# Editing a nanobody against a plant phosphoserine phosphatase

A lone tyrosine is the only aromatic residue in one largely charged and aliphatic patch of IPSP, the metal-independent phosphoserine phosphatase of Arabidopsis thaliana. IPSP was the target for a 126-residue nanobody, whose variants were each compared with the best design so far, called the parent. All structures and binding changes described here were predicted by computation, and none was measured.

Target sequence: MGHEWIDAEREFKWSEDVKVESEVTEIVLVRHGETTWNAAGRIQGQIESDLNEVGLKQAVAIAERLGKEERPVAVYSSDLKRAKDTALMIAKTCFCPEVIEVPDLKERHVGSLQGLYWKEGAEKEPEAYSAFFSSQNDLEIPGGGESFDQLADRSMDALEQIAKKHKGERVIVVTHGGVLRAIYLRITQASSAGKLLNASVNVVHLRDQKWIIDSWSDVSHLSSVGFLQRGFDGDAKP

Starting nanobody: EVQLVESGGGVVQPGGSLRLSCAASGFTFSDYALYWYRQAAGIERELIARIYRGGSTNYVDSVKGRFTISRDNSENTMYLQMNSLRAEDTGLYYCAKERYRVYDSSGHTLEYFDYWGQGTLVTVSS

Residues are numbered sequentially along each chain, not by an antibody scheme. The starting nanobody could not be placed reliably on the target.

## R99K + Y100W

In the prediction, R99K + Y100W looked like a wash. Both edits lay in the binder's CDR3, one keeping a positive charge and the other enlarging an aromatic ring. Neither parent nor variant had a dependable pose, so there were no contacts to compare, and the parent stayed.

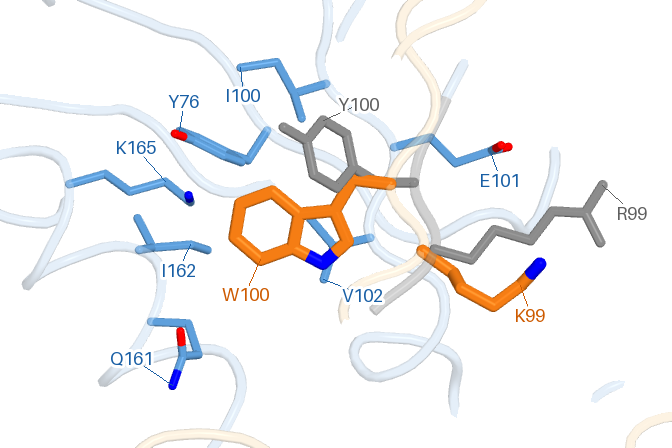
R99K + Y100W, with old side chains in gray, new ones in orange and target residues, including Y76, I100 and K165, in blue. Dashes in these pictures mark polar contacts in a single prediction; some don't hold up in repeat predictions, and the text doesn't count them.

## R99S + Y100W

In silico, the affinity of R99S + Y100W was on par with the parent's, and equally poor. Pairing the tryptophan with a small, neutral serine still left the nanobody without a defined position, and neither edit was kept.

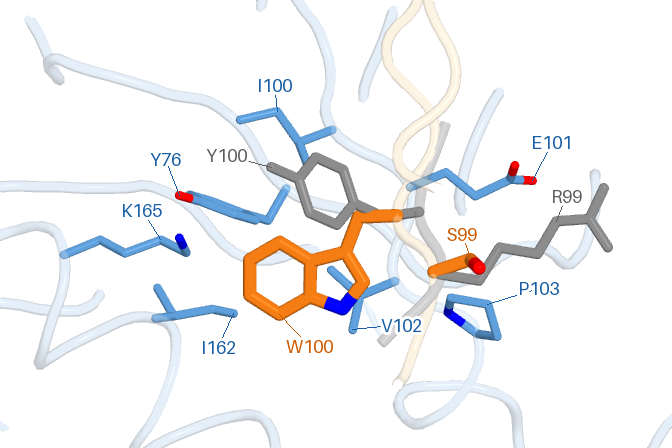
R99S + Y100W with target residues including Y76, I100, P103 and K165.

## R99S

Modelling R99S alone suggested better binding. The nanobody now adopted a pose in which its S99 just grazed target P103, too light a contact to explain the gain. The preceding variant differed only by its tryptophan, which therefore seemed unhelpful in this background. R99S became the parent.

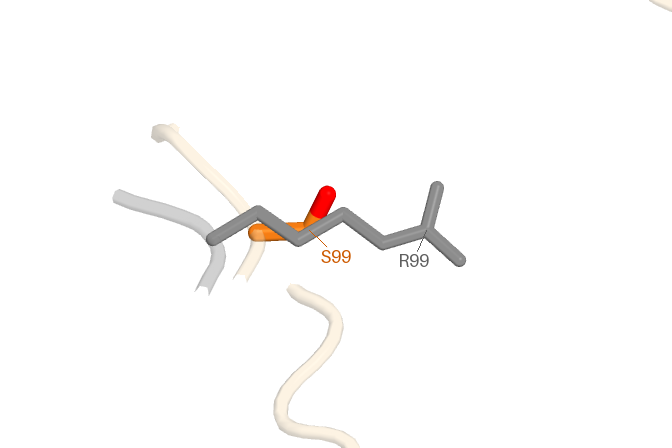
R99S, with no target residue near enough to draw.

## T28N + Y52D + S105Y

With T28N + Y52D + S105Y, predicted binding fell sharply. In the parent, CDR2 residue Y52 lay against target R154, while CDR3 residue S105 met target A91 and K92 and shared a backbone hydrogen bond with target P97. T28, in CDR1, had no lasting contact.

The variant lost its pose and was dropped. Removing the ring at 52 or crowding position 105 could have been responsible, but the edits were not separated.

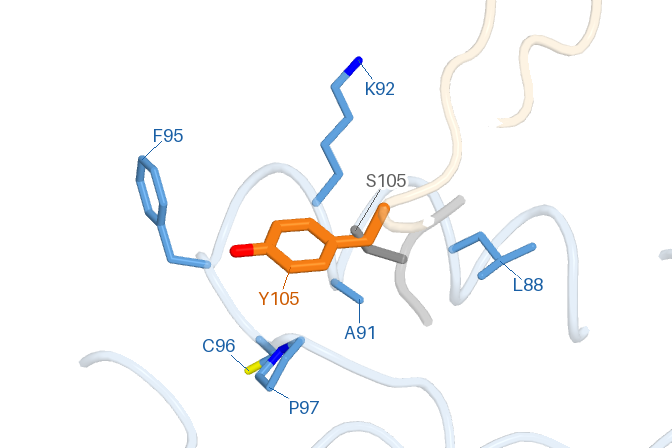
S105Y with target residues including A91, K92 and P97.

## T28N + Y100I + G107W

For T28N + Y100I + G107W, the predicted outcome was a large loss of affinity. Binder Y100 had rested on target E101 and P103, and G107 in CDR3 had brushed target L88. No reliable pose survived. Isoleucine may have been a poor substitute for the flat ring, or tryptophan may have obstructed a loop shape that glycine allowed. The parent was retained.

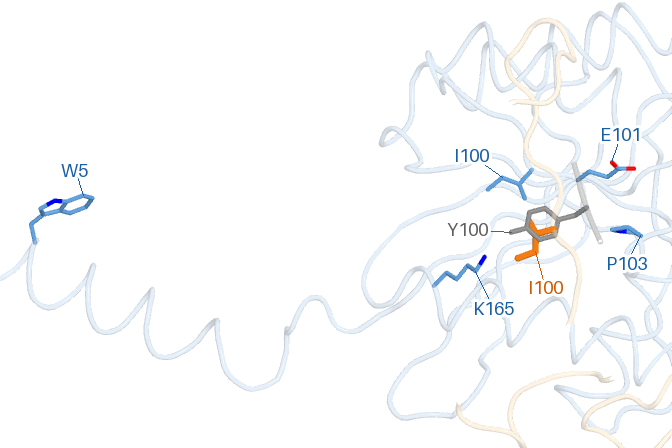
Binder edit Y100I with target residues including I100, E101 and P103.

## S99R + L110T + Y112S

As modelled, S99R + L110T + Y112S looked like a step backward. Of these CDR3 residues, L110 had leaned on target E98, S99 had skimmed target P103, and Y112 had no consistent partner. The variant could not be placed with confidence and was discarded. Restoring the starting arginine may simply have undone the earlier gain, although losing the leucine could also have mattered.

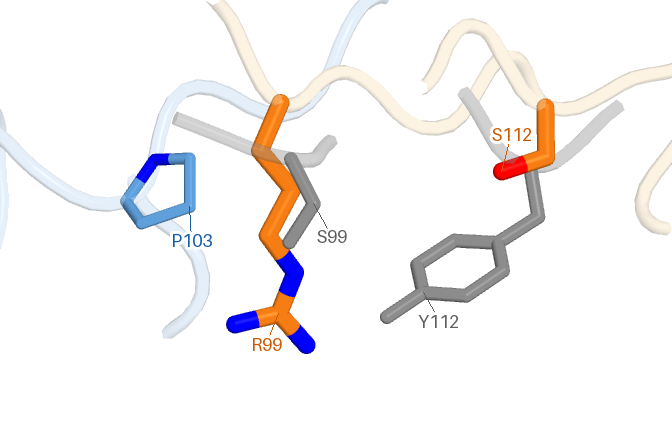
S99R and Y112S with target P103.

## R50S + E98R

The computed affinity of R50S + E98R declined relative to the parent's. R50 in CDR2 had only a glancing contact with target E146. Binder E98, in CDR3, had pressed against target P103 and hydrogen-bonded to the backbone of target D104, despite their like charges. Arginine would remove that repulsion, but it cannot accept hydrogen bonds as glutamate does. The pose became uncertain, neither edit could be singled out, and the parent stayed.

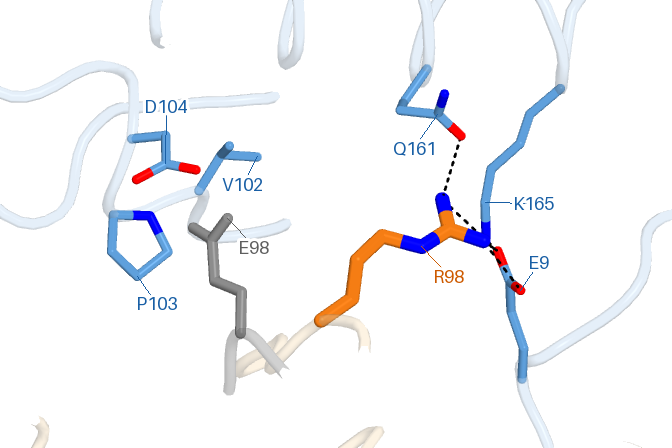
Binder edit E98R with target residues including P103, D104 and K165.

## R50S + S99R + Y100W

Modelling R50S + S99R + Y100W suggested far better binding. The pose shifted. Where binder Y100 had rested on target E101 and P103, W100 nestled among target Y76, I100, V102, Q161, I162 and K165, whose ring and aliphatic portions suit a broad indole. Binder R99 lay against target P103 and formed a salt bridge with D104, though near the target's positive K106.

Binder S50 made no steady contact, and binder E98 left target P103 and D104. In CDR2, Y52 gained a hydrogen bond to target D104 and contact with D157, while S56 bonded to the backbone of target D149.

Each edit had already appeared in a rejected variant, so the benefit seemed to depend on the combination. Perhaps shortening residue 50 permitted a pose in which the tryptophan fitted. This variant became the parent.

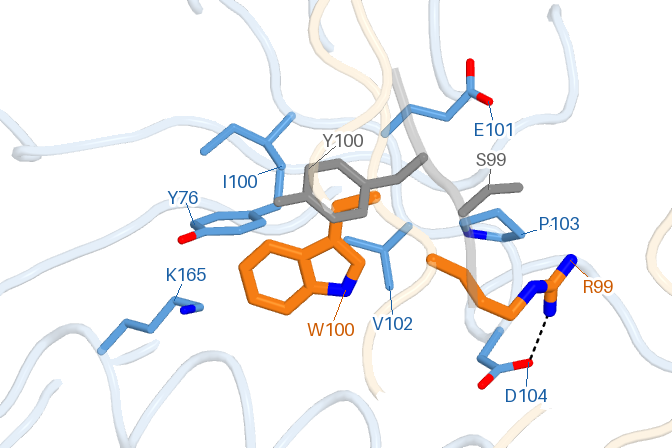
Y100W and S99R with target residues including Y76, I100, P103 and D104.

## L110T + Y112S

With L110T + Y112S, predicted binding rose slightly. Neither position held a steady target contact before or after, so any effect was probably indirect, perhaps through the shape of CDR3. Binder Y103 gained a hydrogen bond to the backbone of target K84, while binder S105 lost its backbone bond to target P97. Both edits were carried forward.

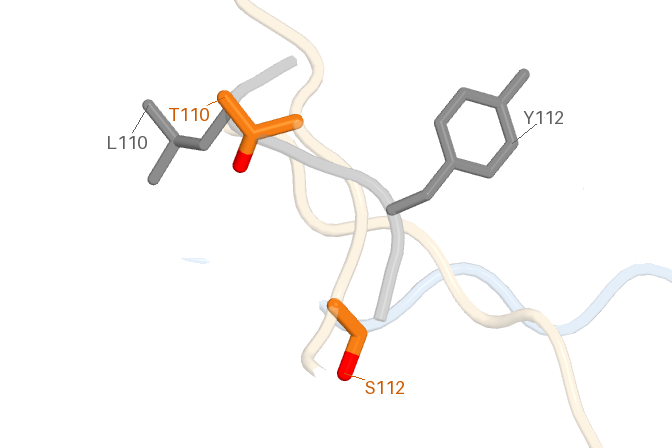
L110T + Y112S, with the old binder laid onto the new pose.

## S112K

For S112K, the predicted outcome was a slight gain of affinity. Unlike serine, the lysine reached target I100. It formed no salt bridge, so its long hydrocarbon stem may have mattered more than its charge. Binder V102 also settled against target I100, and binder F113 against target K165. The edit was kept.

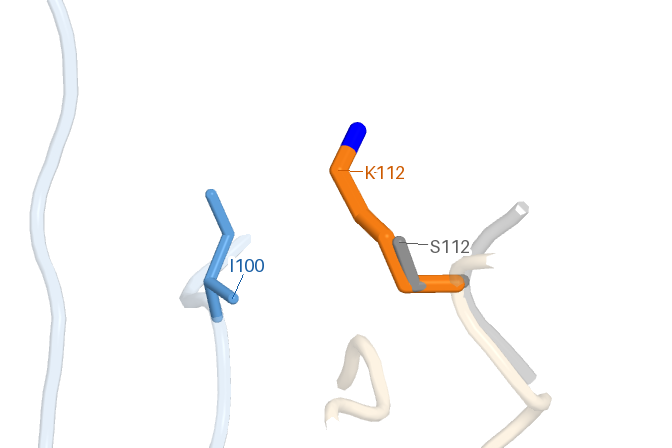
S112K with target I100.

## N58Y + Y103M

In the prediction, N58Y + Y103M looked like an even trade. The CDR2 edit removed the hydrogen bond from N58 to target E146. In CDR3, M103 lost the tyrosine's hydrogen bonds to target S77 and K84 and its contact with E101, but still lay against target K84, L88 and V99 and kept the backbone bond to V99. The contacts just gained by binder V102 and F113 disappeared.

These losses did not readily explain an unchanged result, though methionine may have preserved the most useful packing. The parent stayed.

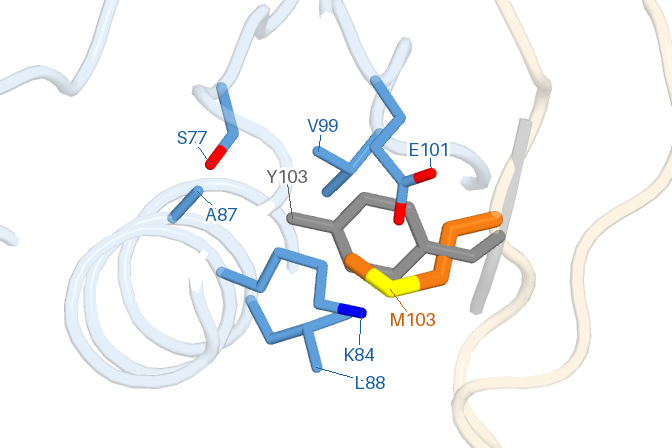
Y103M with target residues including S77, K84, L88 and V99.

## A33H + K112S

In silico, the affinity of A33H + K112S fell far below the parent's. A33 in CDR1 had sat against target D157, and binder K112 against target I100, but the variant had no trustworthy pose. K112S merely restored the previous parent, which was only slightly poorer, so most of the loss pointed to A33H. A histidine ring probably could not fit where a methyl group had. The variant was rejected.

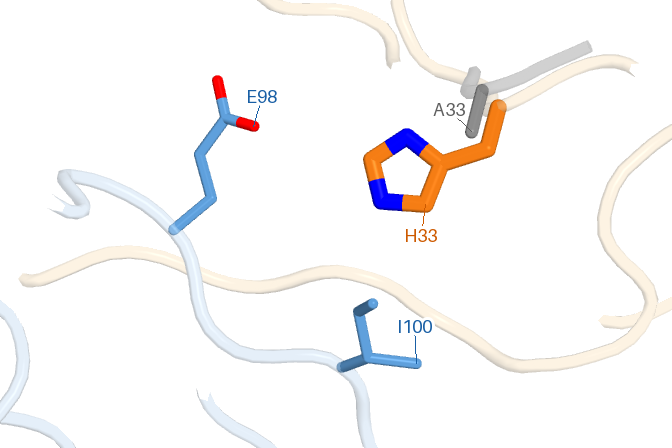
A33H with target E98 and I100, the old binder laid onto the new pose.

## L34M + H108K + T110V

Modelling L34M + H108K + T110V suggested essentially unchanged binding. Position 34 in CDR1 and positions 108 and 110 in CDR3 had no persistent target contact in either design. Binder R99 lost its contact with target P103 and its salt bridge to D104, but also escaped the like charge of target K106, changes that may have offset each other. The edits were not kept.

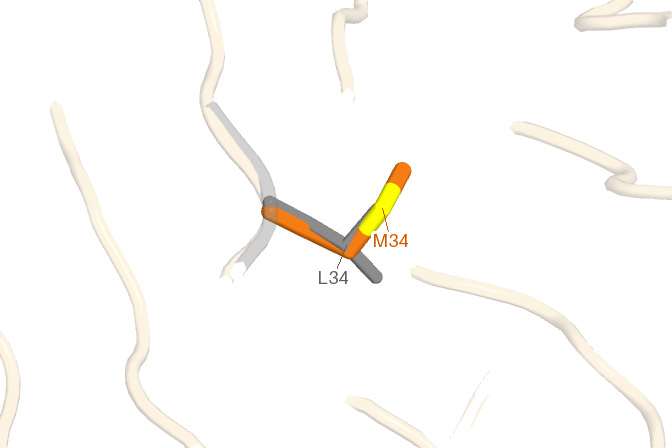
L34M, with no target residue near enough to draw.

## G54K + R99L + Y103E

With G54K + R99L + Y103E, predicted binding went down. In CDR2, G54 had grazed target D153, whereas K54 touched and hydrogen-bonded to target M1, close to the target's positive R186. Binder L99 still met target P103 but could not form a salt bridge with D104. Binder E103 kept the backbone bond to target V99 and paired with K84, but gave up the tyrosine's packing and approached the target's negative E101.

Elsewhere, binder D114 gained a salt bridge to target K165, binder D31 lost one to target K164, and binder Y52 and S56 lost contacts with target D153. Lost packing and new repulsions plausibly outweighed the gains, though no single edit could be blamed. The parent stayed.

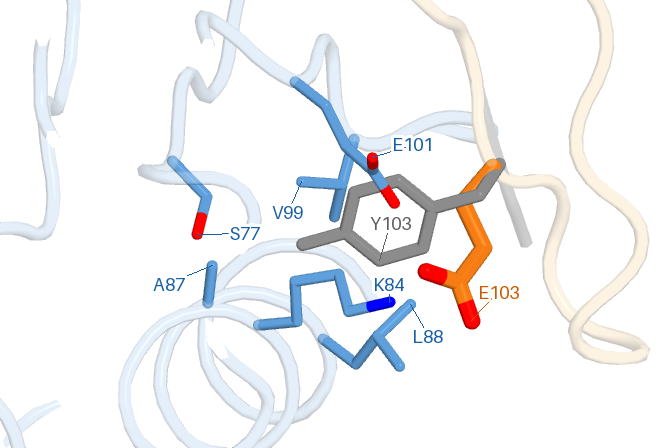
Y103E with target residues including K84, L88, V99 and E101.

## What the target wants from a binder

The best design was the S112K variant, which differed from the start by R50S + Y100W + L110T + Y112K. It was predicted to bind far better than the start, with a confidently modelled interface.

Final nanobody: EVQLVESGGGVVQPGGSLRLSCAASGFTFSDYALYWYRQAAGIERELIASIYRGGSTNYVDSVKGRFTISRDNSENTMYLQMNSLRAEDTGLYYCAKERWRVYDSSGHTTEKFDYWGQGTLVTVSS

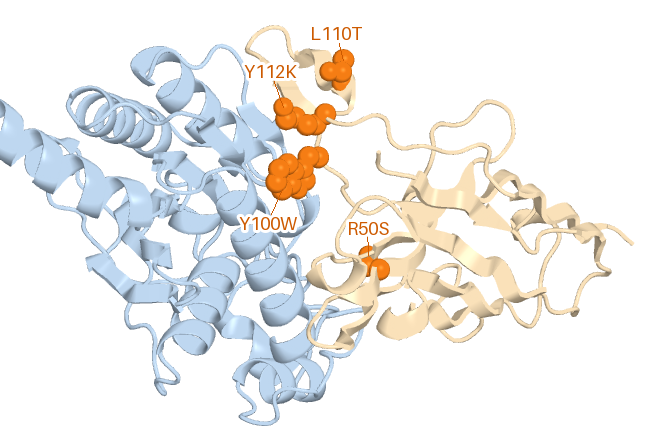
The whole final complex, with the target pale blue, the binder pale orange and side chains that differ from the start as orange spheres.

The predictions favored a CDR3 running along the target's strand, with binder R101 and Y103 making backbone hydrogen bonds to target E101 and V99. They favored tryptophan at binder position 100, against target Y76 and its neighbors, but only in combination with S50 and R99. Binder position 103 appeared to need a side chain able to lie against target L88 and V99, either tyrosine or methionine, and lysine at 112 added a little.

The other loops met a largely acidic surface. Binder Y35 and Y52 hydrogen-bonded to target D104, S56 bonded to target D153, and R53 paired with target D157, beside the small binder residue A33. The binder's acidic D31 and E98 answered target K164 and K165.

The predictions argued most clearly against a bulky residue such as histidine at binder position 33. Acids at 52 or 103, arginine at 98, isoleucine at 100 and large aromatics at 105 or 107 also appeared in poorer variants, but always alongside other edits, so the case against each was less certain.